Q: The target is a PqqD family protein from Armatimonadota, with this sequence: MRTKSGFVLREVGEGTVLVPTGERVVDMNGMVILNDTAKFIWERLDGSRSAQSIAAELEETFEVTTDQASEDVTDFLAELERLGMLETEDAAD

The starting design is an 86-residue minibinder: SPLPYPEFPGGPQLIFVNFEGLSEKALDRLLRVGIRLQRKLDRIARAARAAGLKPKEDPEVQKKFEAAREAARKEVEKILEEDAAQ

Predicted starting complex, target first:
């Protein structure tokens, strides 16, 4: 799974912000604020990891239970999908 | 609303800040309100999980979330009023 291009992570005070760039500036008219857990998942949505793999890393890093980690990743991915921030898998052969 | 709040805080969170039609000053103020809110929600959720509670389901935790959101909403309203007066 992979996030769409056109976002840059920036630190603002003690927070993390996804700043739209290029085409996304026209699309969004806004910015997204992420907490530490969301930033951790976002950074791992690079096309090389499954949801299960990300959940395992989350559990290891944030001292959450296996069930909490799985639910957290699932919920966050669903929210990103709802907002149109996940890349559609390329259907090309 | 320029600060849509997460429906179910707990674990990973995102807050979208709409800045259409706002001055740079108003945008900066809104981002800082959003960051402050998110940190408060995260503290509440982490404390709840440490106590063995499920933040999405516990009535007292939900009450704390709503109080934090209400405080942020009032700050947003003030920022928007001040920006519109300019």
């Amino acid at each position: 799974m992979r996030t769409k291009s056109g976002f840059v992570l920036r630190e603002v005070g003690e927070g993390t912000v996804l700043v739209p760039t290029g085409e996304r500036v026209v699309d969004m008219n806004g910015m997204v604020i992420l907490n530490d857990t969301a930033k951790f998942i976002w950074e791992r949505l690079d096309g090389s990891r499954s949801a299960q793999s990300i959940a395992a890393e989350l559990e290891e890093t944030f001292e959450v239970t296996t069930d909490q980690a799985s639910e957290d990743v699932t919920d966050f991915l669903a929210e990103l999908e709802r907002l149109g921030m996940l890349e559609t898998e390329d259907a090309a052969d | 609303s320029p600060l849509p709040y997460p429906e179910f805080p707990g674990g990973p969170q995102l807050i979208f800040v709409n800045f259409e039609g706002l001055s740079e000053k108003a945008l900066d103020r809104l981002l800082r309100v959003g960051i402050r809110l998110q940190r408060k929600l995260d503290r509440i959720a982490r404390a709840a999980r440490a106590a063995g509670l499920k933040p999405k389901e516990d009535p007292e935790v939900q009450k704390k979330f709503e109080a934090a959101r209400e405080a942020a909403r009032k700050e947003v309203e003030k920022i928007l009023e001040e920006d519109a007066a300019q």

Where does it sit?

A: A binder strand, Gln13 to Val17, pairs with the target's backbone from Met31 to Asn35. Binder Pro12 and Leu14 rest against the target's helices around Phe76, while a binder helix covers target Ile33 and offers arginines to target Glu14, Asp36 and Asp72. All structures and effects on binding here are a model's presumably sensible estimates, not measurements. Each mutant is compared with the baseline, the best design so far, and its swaps carry forward only if it becomes the new baseline.

Q: What do Asn18His and Ile35Met do to the binder?

A: Predicted binding is greatly reduced. Binder Asn18 only grazes target Asn29 and Gly30, whereas Ile35, on the binder helix, fits against target Val12, Gly15 and Ile33. The mutant cannot be placed reliably. A longer methionine may suit that patch poorly, but either swap could be responsible.

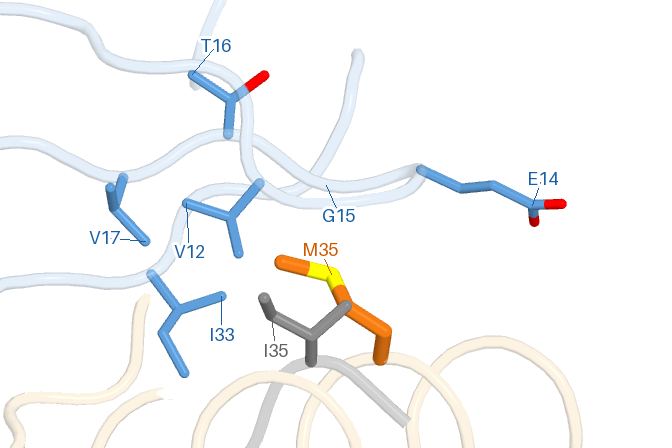
Ile35Met near target Val12, Gly15 and Ile33, with the old side chain gray, the new one orange and target residues blue. Here and below, any dashes link polar atoms that lie close in one sampled model; some don't hold up in repeat predictions, and the text doesn't count them.

Q: How about Phe19Val with Gln38Glu?

A: This mutant is expected to be a weaker binder. Phe19, in the loop after the binder strand, lies over target Asn29, Gly30 and Met31, and binder Gln38 hydrogen-bonds to the backbone of target Ile33 and Asn35. Glutamate cannot donate a hydrogen bond as glutamine can, which might matter, though there is no trustworthy pose to show it.

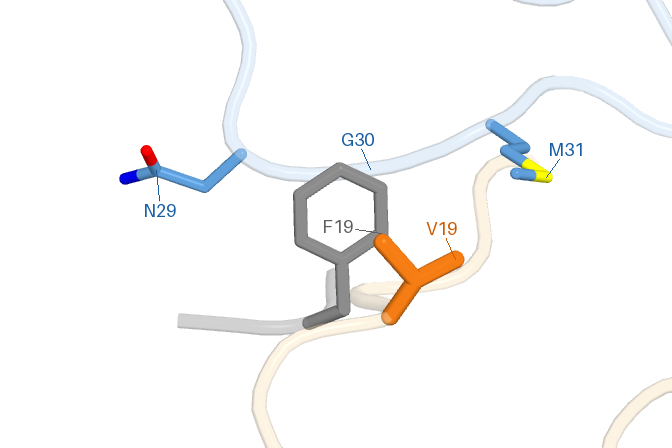
Phe19Val beside target Asn29, Gly30 and Met31.

Q: And Phe19Met, Glu20Asp and Gln38Asn?

A: Predicted binding is essentially unchanged, so the baseline stays. Binder Met19 keeps the ring's contacts and the backbone hydrogen bond to target Asn29, suggesting that an aromatic is unnecessary there. Binder residue 20 skims target Asn29 either way, and the shorter Asn38 gives up glutamine's hydrogen bonds.

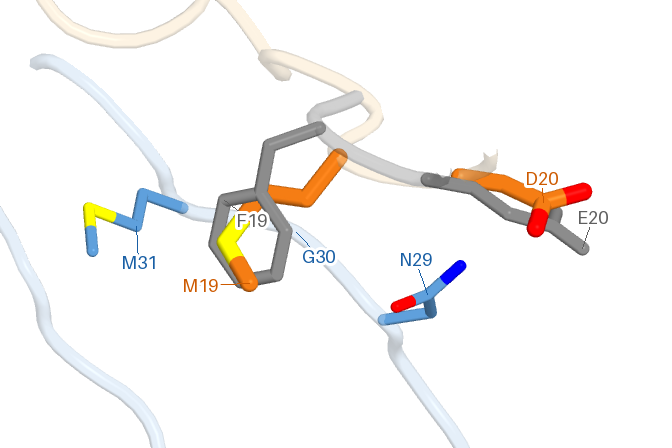
Phe19Met and Glu20Asp with target Asn29, Gly30 and Met31.

Q: What comes of Gln13Met, Phe16Gln and Leu27Phe?

A: They leave predicted binding about the same, although the pose shifts. Binder residue 13 changes backbone partner from target Asn35 to Ile33, and Gln16 largely loses the ring's contact with target Met28 and Gly30. Binder Phe27 newly reaches target Met31, and the binder's N-terminus meets target Thr61 to Glu63, so gains may offset losses.

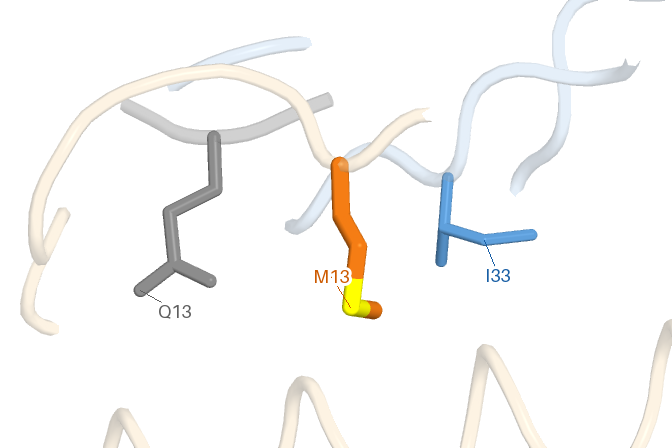
Gln13Met near target Ile33, with the old binder laid onto the new pose.

Q: What about Phe16Ser with Lys56His?

A: The pair is predicted to weaken binding. Serine is too small to replace the ring against target Met28 and Gly30, and binder His56 lacks the loop lysine's salt bridges to target Glu71 and Asp75. The pose shifts again, drawing binder Pro12 off target Thr37 and Ala38. Since both mutants lacking the ring move, Phe16 probably helps position the strand.

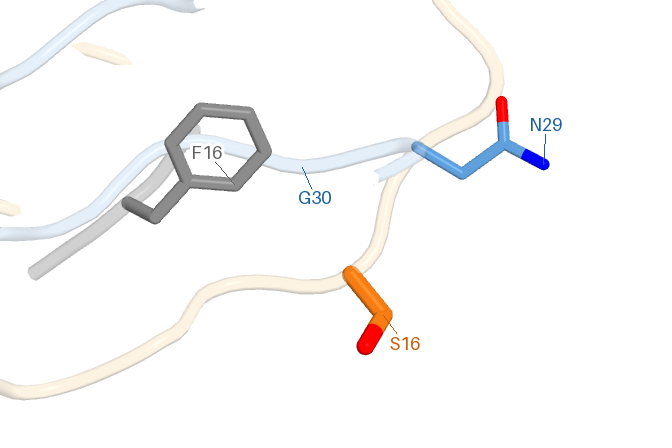
Phe16Ser near target Asn29 and Gly30, with the old binder superimposed on the new pose.

Q: How do Ile35Leu, Arg39Gln and Arg46Phe fare?

A: They make a far poorer predicted binder, with no dependable pose. In the baseline, binder Arg39 and Arg46 form salt bridges to target Glu14 and Asp36. Removing both charges while reshaping the contact with target Val12, Gly15 and Ile33 plausibly loosens the binder helix from the target, but the effects cannot be separated.

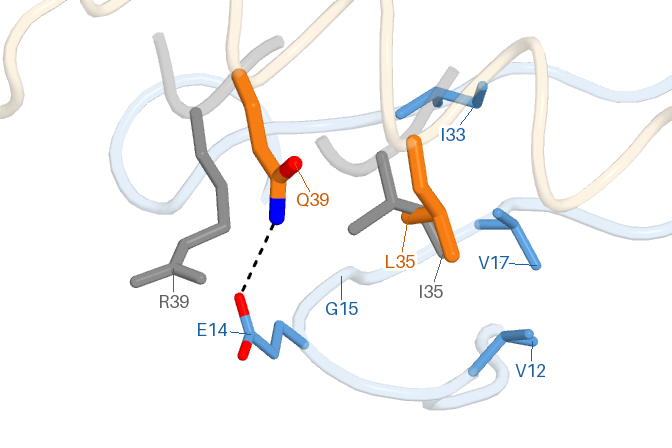
Ile35Leu and Arg39Gln among target Val12, Glu14, Gly15 and Ile33.

Q: What happens with Glu7Lys, Glu24Asp and Gln38Asn?

A: Predicted binding is improved, and this becomes the baseline. Binder Glu7 has no lasting contact, but Lys7 reaches from its loop to target Glu79, albeit near the like charge of target Arg82. Binder residue 24 stays off the interface, and Asn38 touches target Asn35 without glutamine's hydrogen bonds. Elsewhere, binder Arg49 loses its salt bridge. The charge reversal may suit this largely acidic surface, though it is not tested alone.

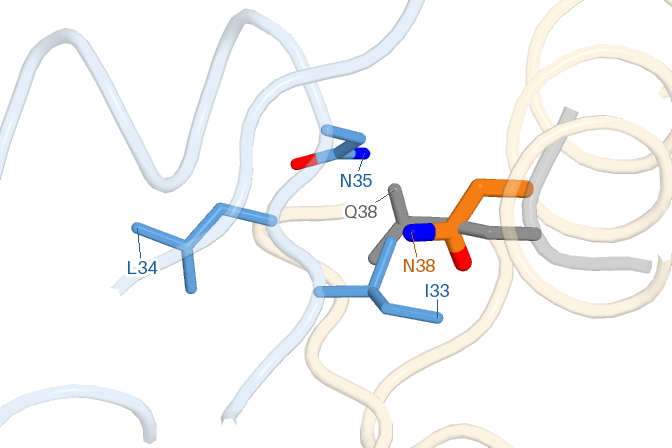
Gln38Asn beside target Ile33, Leu34 and Asn35.

Q: And Ile15Leu with Leu31Ile?

A: These swaps are predicted to destabilize the complex. Binder residue 15 keeps its backbone hydrogen bond to target Ile33, and binder residue 31 still meets target Met31, but both side chains lose their fit against target Ile33. Hydrophobicity hardly changes, so the position of the branch seems to matter.

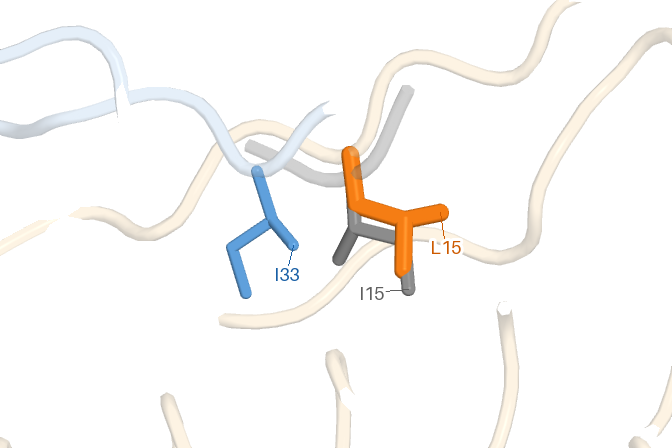
Ile15Leu next to target Ile33.

Q: What is the effect of Gly11Asp and Phe16Tyr?

A: The mutant is expected to be a much weaker binder. Binder Tyr16 retains the ring's contacts and adds a hydrogen bond to the backbone of target Met28. Binder Asp11, however, loses glycine's backbone bond to target Asn35 and sits near target Asp75, while neighboring Pro12 leaves target Thr37 and Ile41. An acidic side chain disturbing this loop looks the likelier cause.

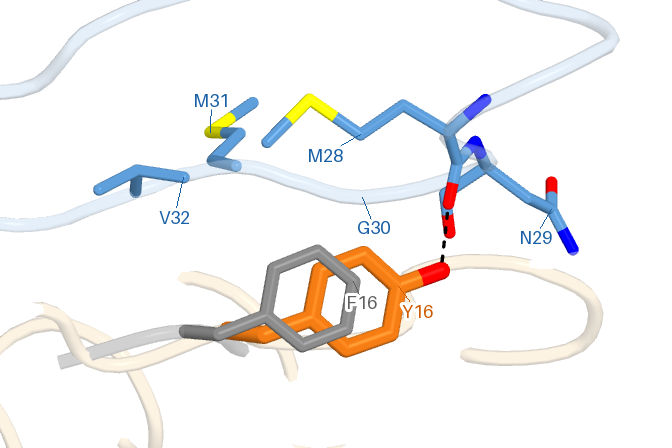
Phe16Tyr with target Met28 through Val32.

Q: How about Phe8Lys and Phe19Met?

A: Together they are predicted to strengthen binding, and both join the baseline. In the binder loop, Phe8 lies against target Asp75 and Glu79, whereas Lys8 only brushes target Glu71 and Asp75. Binder Met19 again preserves the contacts with target Asn29 to Met31. No new contact explains the gain, although lysine may suit the acidic surroundings better than a ring.

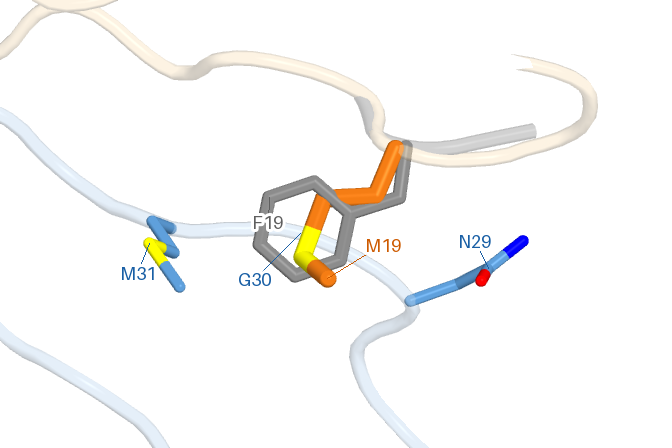
Phe19Met beside target Asn29, Gly30 and Met31.

Q: What do Ile15Val, Asn38Met and Arg49Gln give?

A: Predicted binding is sharply reduced. The smaller binder Val15 keeps its backbone pairing but loses side-chain contact with target Ile33, and Gln49, on the binder helix, lacks arginine's close contact with target Val64. Binder Lys56 also loses a salt bridge to target Asp72. Binder Met38 spreads over target Ile33, Leu34 and Asn35, so added contact in one place does not guarantee a better design.

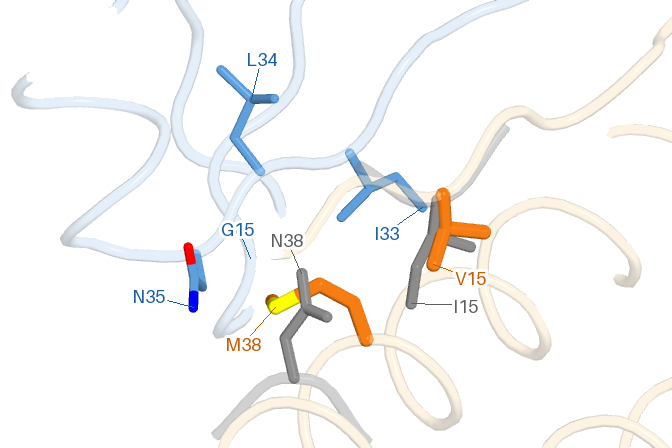
Asn38Met and Ile15Val with target Gly15, Ile33, Leu34 and Asn35.

Q: And Pro4Asp with Leu30Asn?

A: This is a better predicted binder and takes over as the baseline. Neither position, one in the binder's opening loop and one in its helix, holds onto the target before or after. Elsewhere, binder Lys7 gains a backbone hydrogen bond with target Glu63, and binder Pro9 settles against target Phe62 and Val64. The benefit appears indirect, perhaps from a repositioned loop.

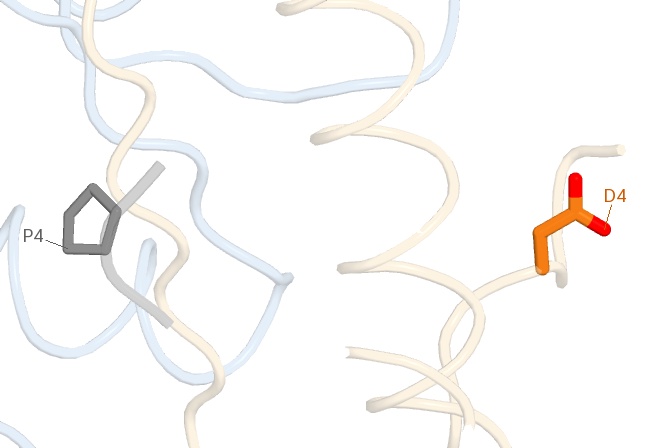
Pro4Asp, with the old binder laid onto the new pose and no target residue close enough to draw.

Q: What about Ile35Val and Arg49Glu?

A: Predicted binding is reduced. Binder Val35 still meets target Gly15 and Ile33 but falls short of target Val12. In this baseline, binder Arg49 lies along target Gln68 and forms a salt bridge with target Asp72; glutamate does neither and may be repelled. The binder loop's contacts with target Phe62 to Val64 also slip.

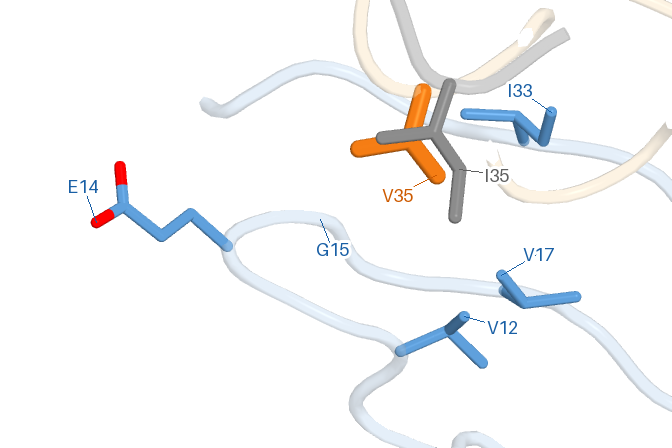
Ile35Val among target Val12, Gly15, Val17 and Ile33.

Q: How do Glu20Asp and Arg49Asp turn out?

A: They are predicted to destabilize the complex severely. Binder Asp20 touches target Asn29 just as glutamate does, but binder Asp49 loses target Gln68 and Asp72, and binder Lys7 loses its backbone bond. Because Glu20Asp also appears in a mutant with unchanged predicted binding, the charge reversal at 49 is the stronger suspect.

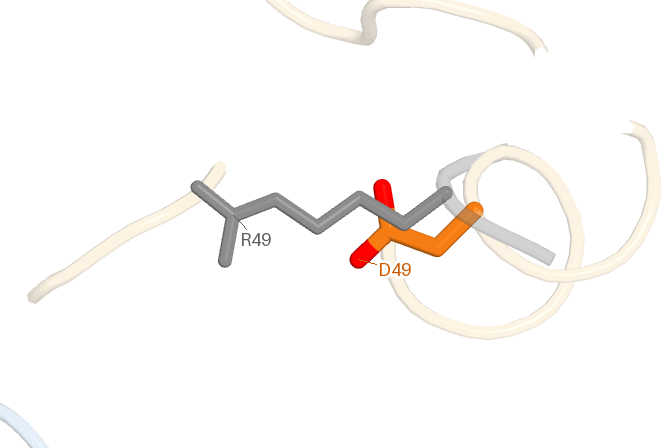
Arg49Asp, with the old binder overlaid on the new pose and no target residue near enough to show.

Q: What happens with Asn38Met and Arg49Leu?

A: The result is a poorer predicted binder. Binder Met38 trades a hydrogen bond to the backbone of target Asn35 for broader contact along target Ile33 to Asn35, and Leu49 makes no stable contact. Leucine is uncharged, so merely losing the arginine may be costly, although methionine could share the blame.

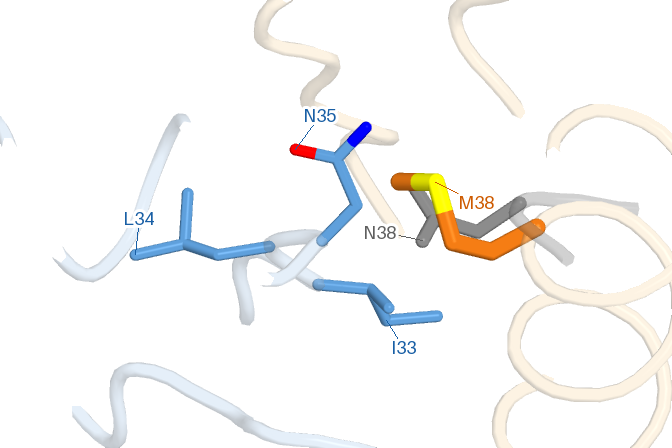
Asn38Met beside target Ile33, Leu34 and Asn35.

Q: And Pro9Arg with Asp42Tyr?

A: These are predicted to weaken binding greatly, leaving the pose uncertain. In the baseline, binder Pro9 rests on hydrophobic target Phe62 and Val64, and Asp42, on the binder helix, hydrogen-bonds to target Asn35. Both replacements are much bulkier and chemically different, so either might disrupt the fit.

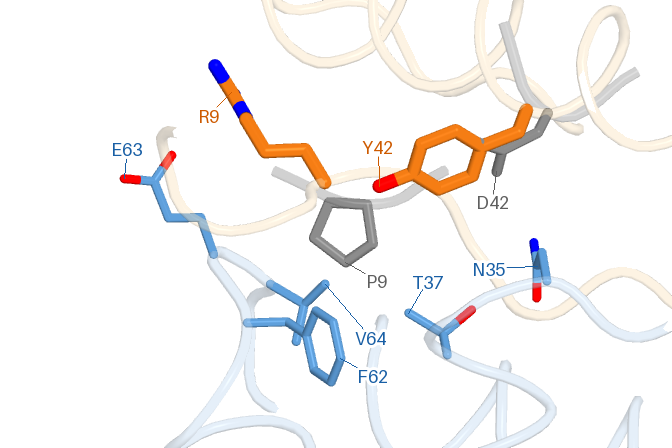
Pro9Arg and Asp42Tyr with target Asn35, Thr37, Phe62, Glu63 and Val64.

Q: What do Asn38Ala and Arg49Glu do?

A: This mutant is expected to be a weaker binder. Binder Ala38 loses the hydrogen bond to target Asn35 and scarcely reaches target Ile33, while Glu49 again forfeits target Gln68 and Asp72. Every mutant replacing Arg49 fares worse, which suggests the arginine matters, though it is never swapped alone.

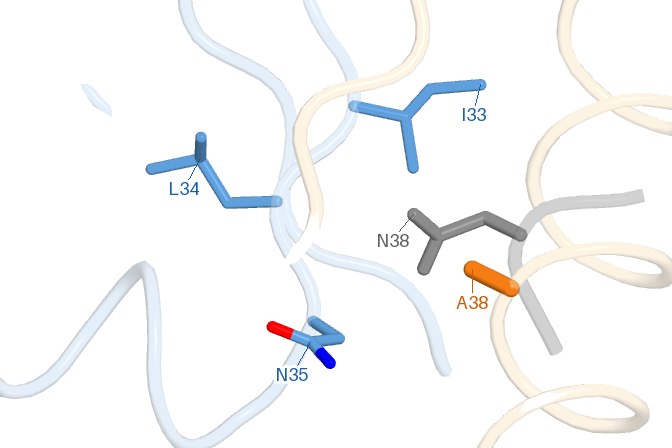
Asn38Ala beside target Ile33, Leu34 and Asn35.

Q: Which design is best overall?

A: The one carrying Pro4Asp, Glu7Lys, Phe8Lys, Phe19Met, Glu24Asp, Leu30Asn and Gln38Asn. It is a far better predicted binder than the start, with a confidently modelled interface. Its sequence is: SPLDYPKKPGGPQLIFVNMEGLSDKALDRNLRVGIRLNRKLDRIARAARAAGLKPKEDPEVQKKFEAAREAARKEVEKILEEDAAQ

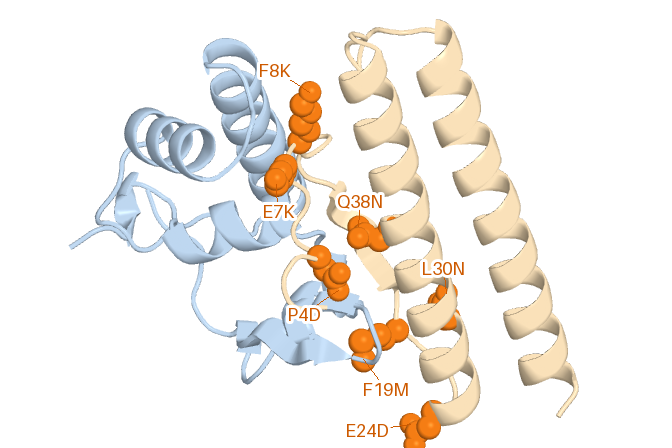
The whole final complex, with the target pale blue, the binder pale orange and side chains that differ from the start as orange spheres.

Q: What does this target want from a binder?

A: The predictions favor a strand paired along target Asn29 to Asn35, entered through binder Gly11 and Pro12, with Pro12 and Leu14 against target Phe76 and a ring at binder position 16 over target Met28 and Gly30. They favor precisely shaped hydrophobic side chains around target Ile33, namely binder Ile15, Leu31 and Ile35. Binder position 19 accepts methionine or phenylalanine, and compact polar Asn38 and Asp42 supply hydrogen bonds to target Asn35.

Toward the target's acidic helix, they favor positive charge, especially binder Arg49, along with lysines at 7, 8 and 56, and a loop that lays binder Pro9 on target Phe62 and Val64. They disfavor acids at binder positions 11 and 49, reshaped side chains around target Ile33, bulk at binder positions 9 and 42, and loss of the binder helix's interface arginines. Because the swaps come in groups, each single-position preference remains an inference.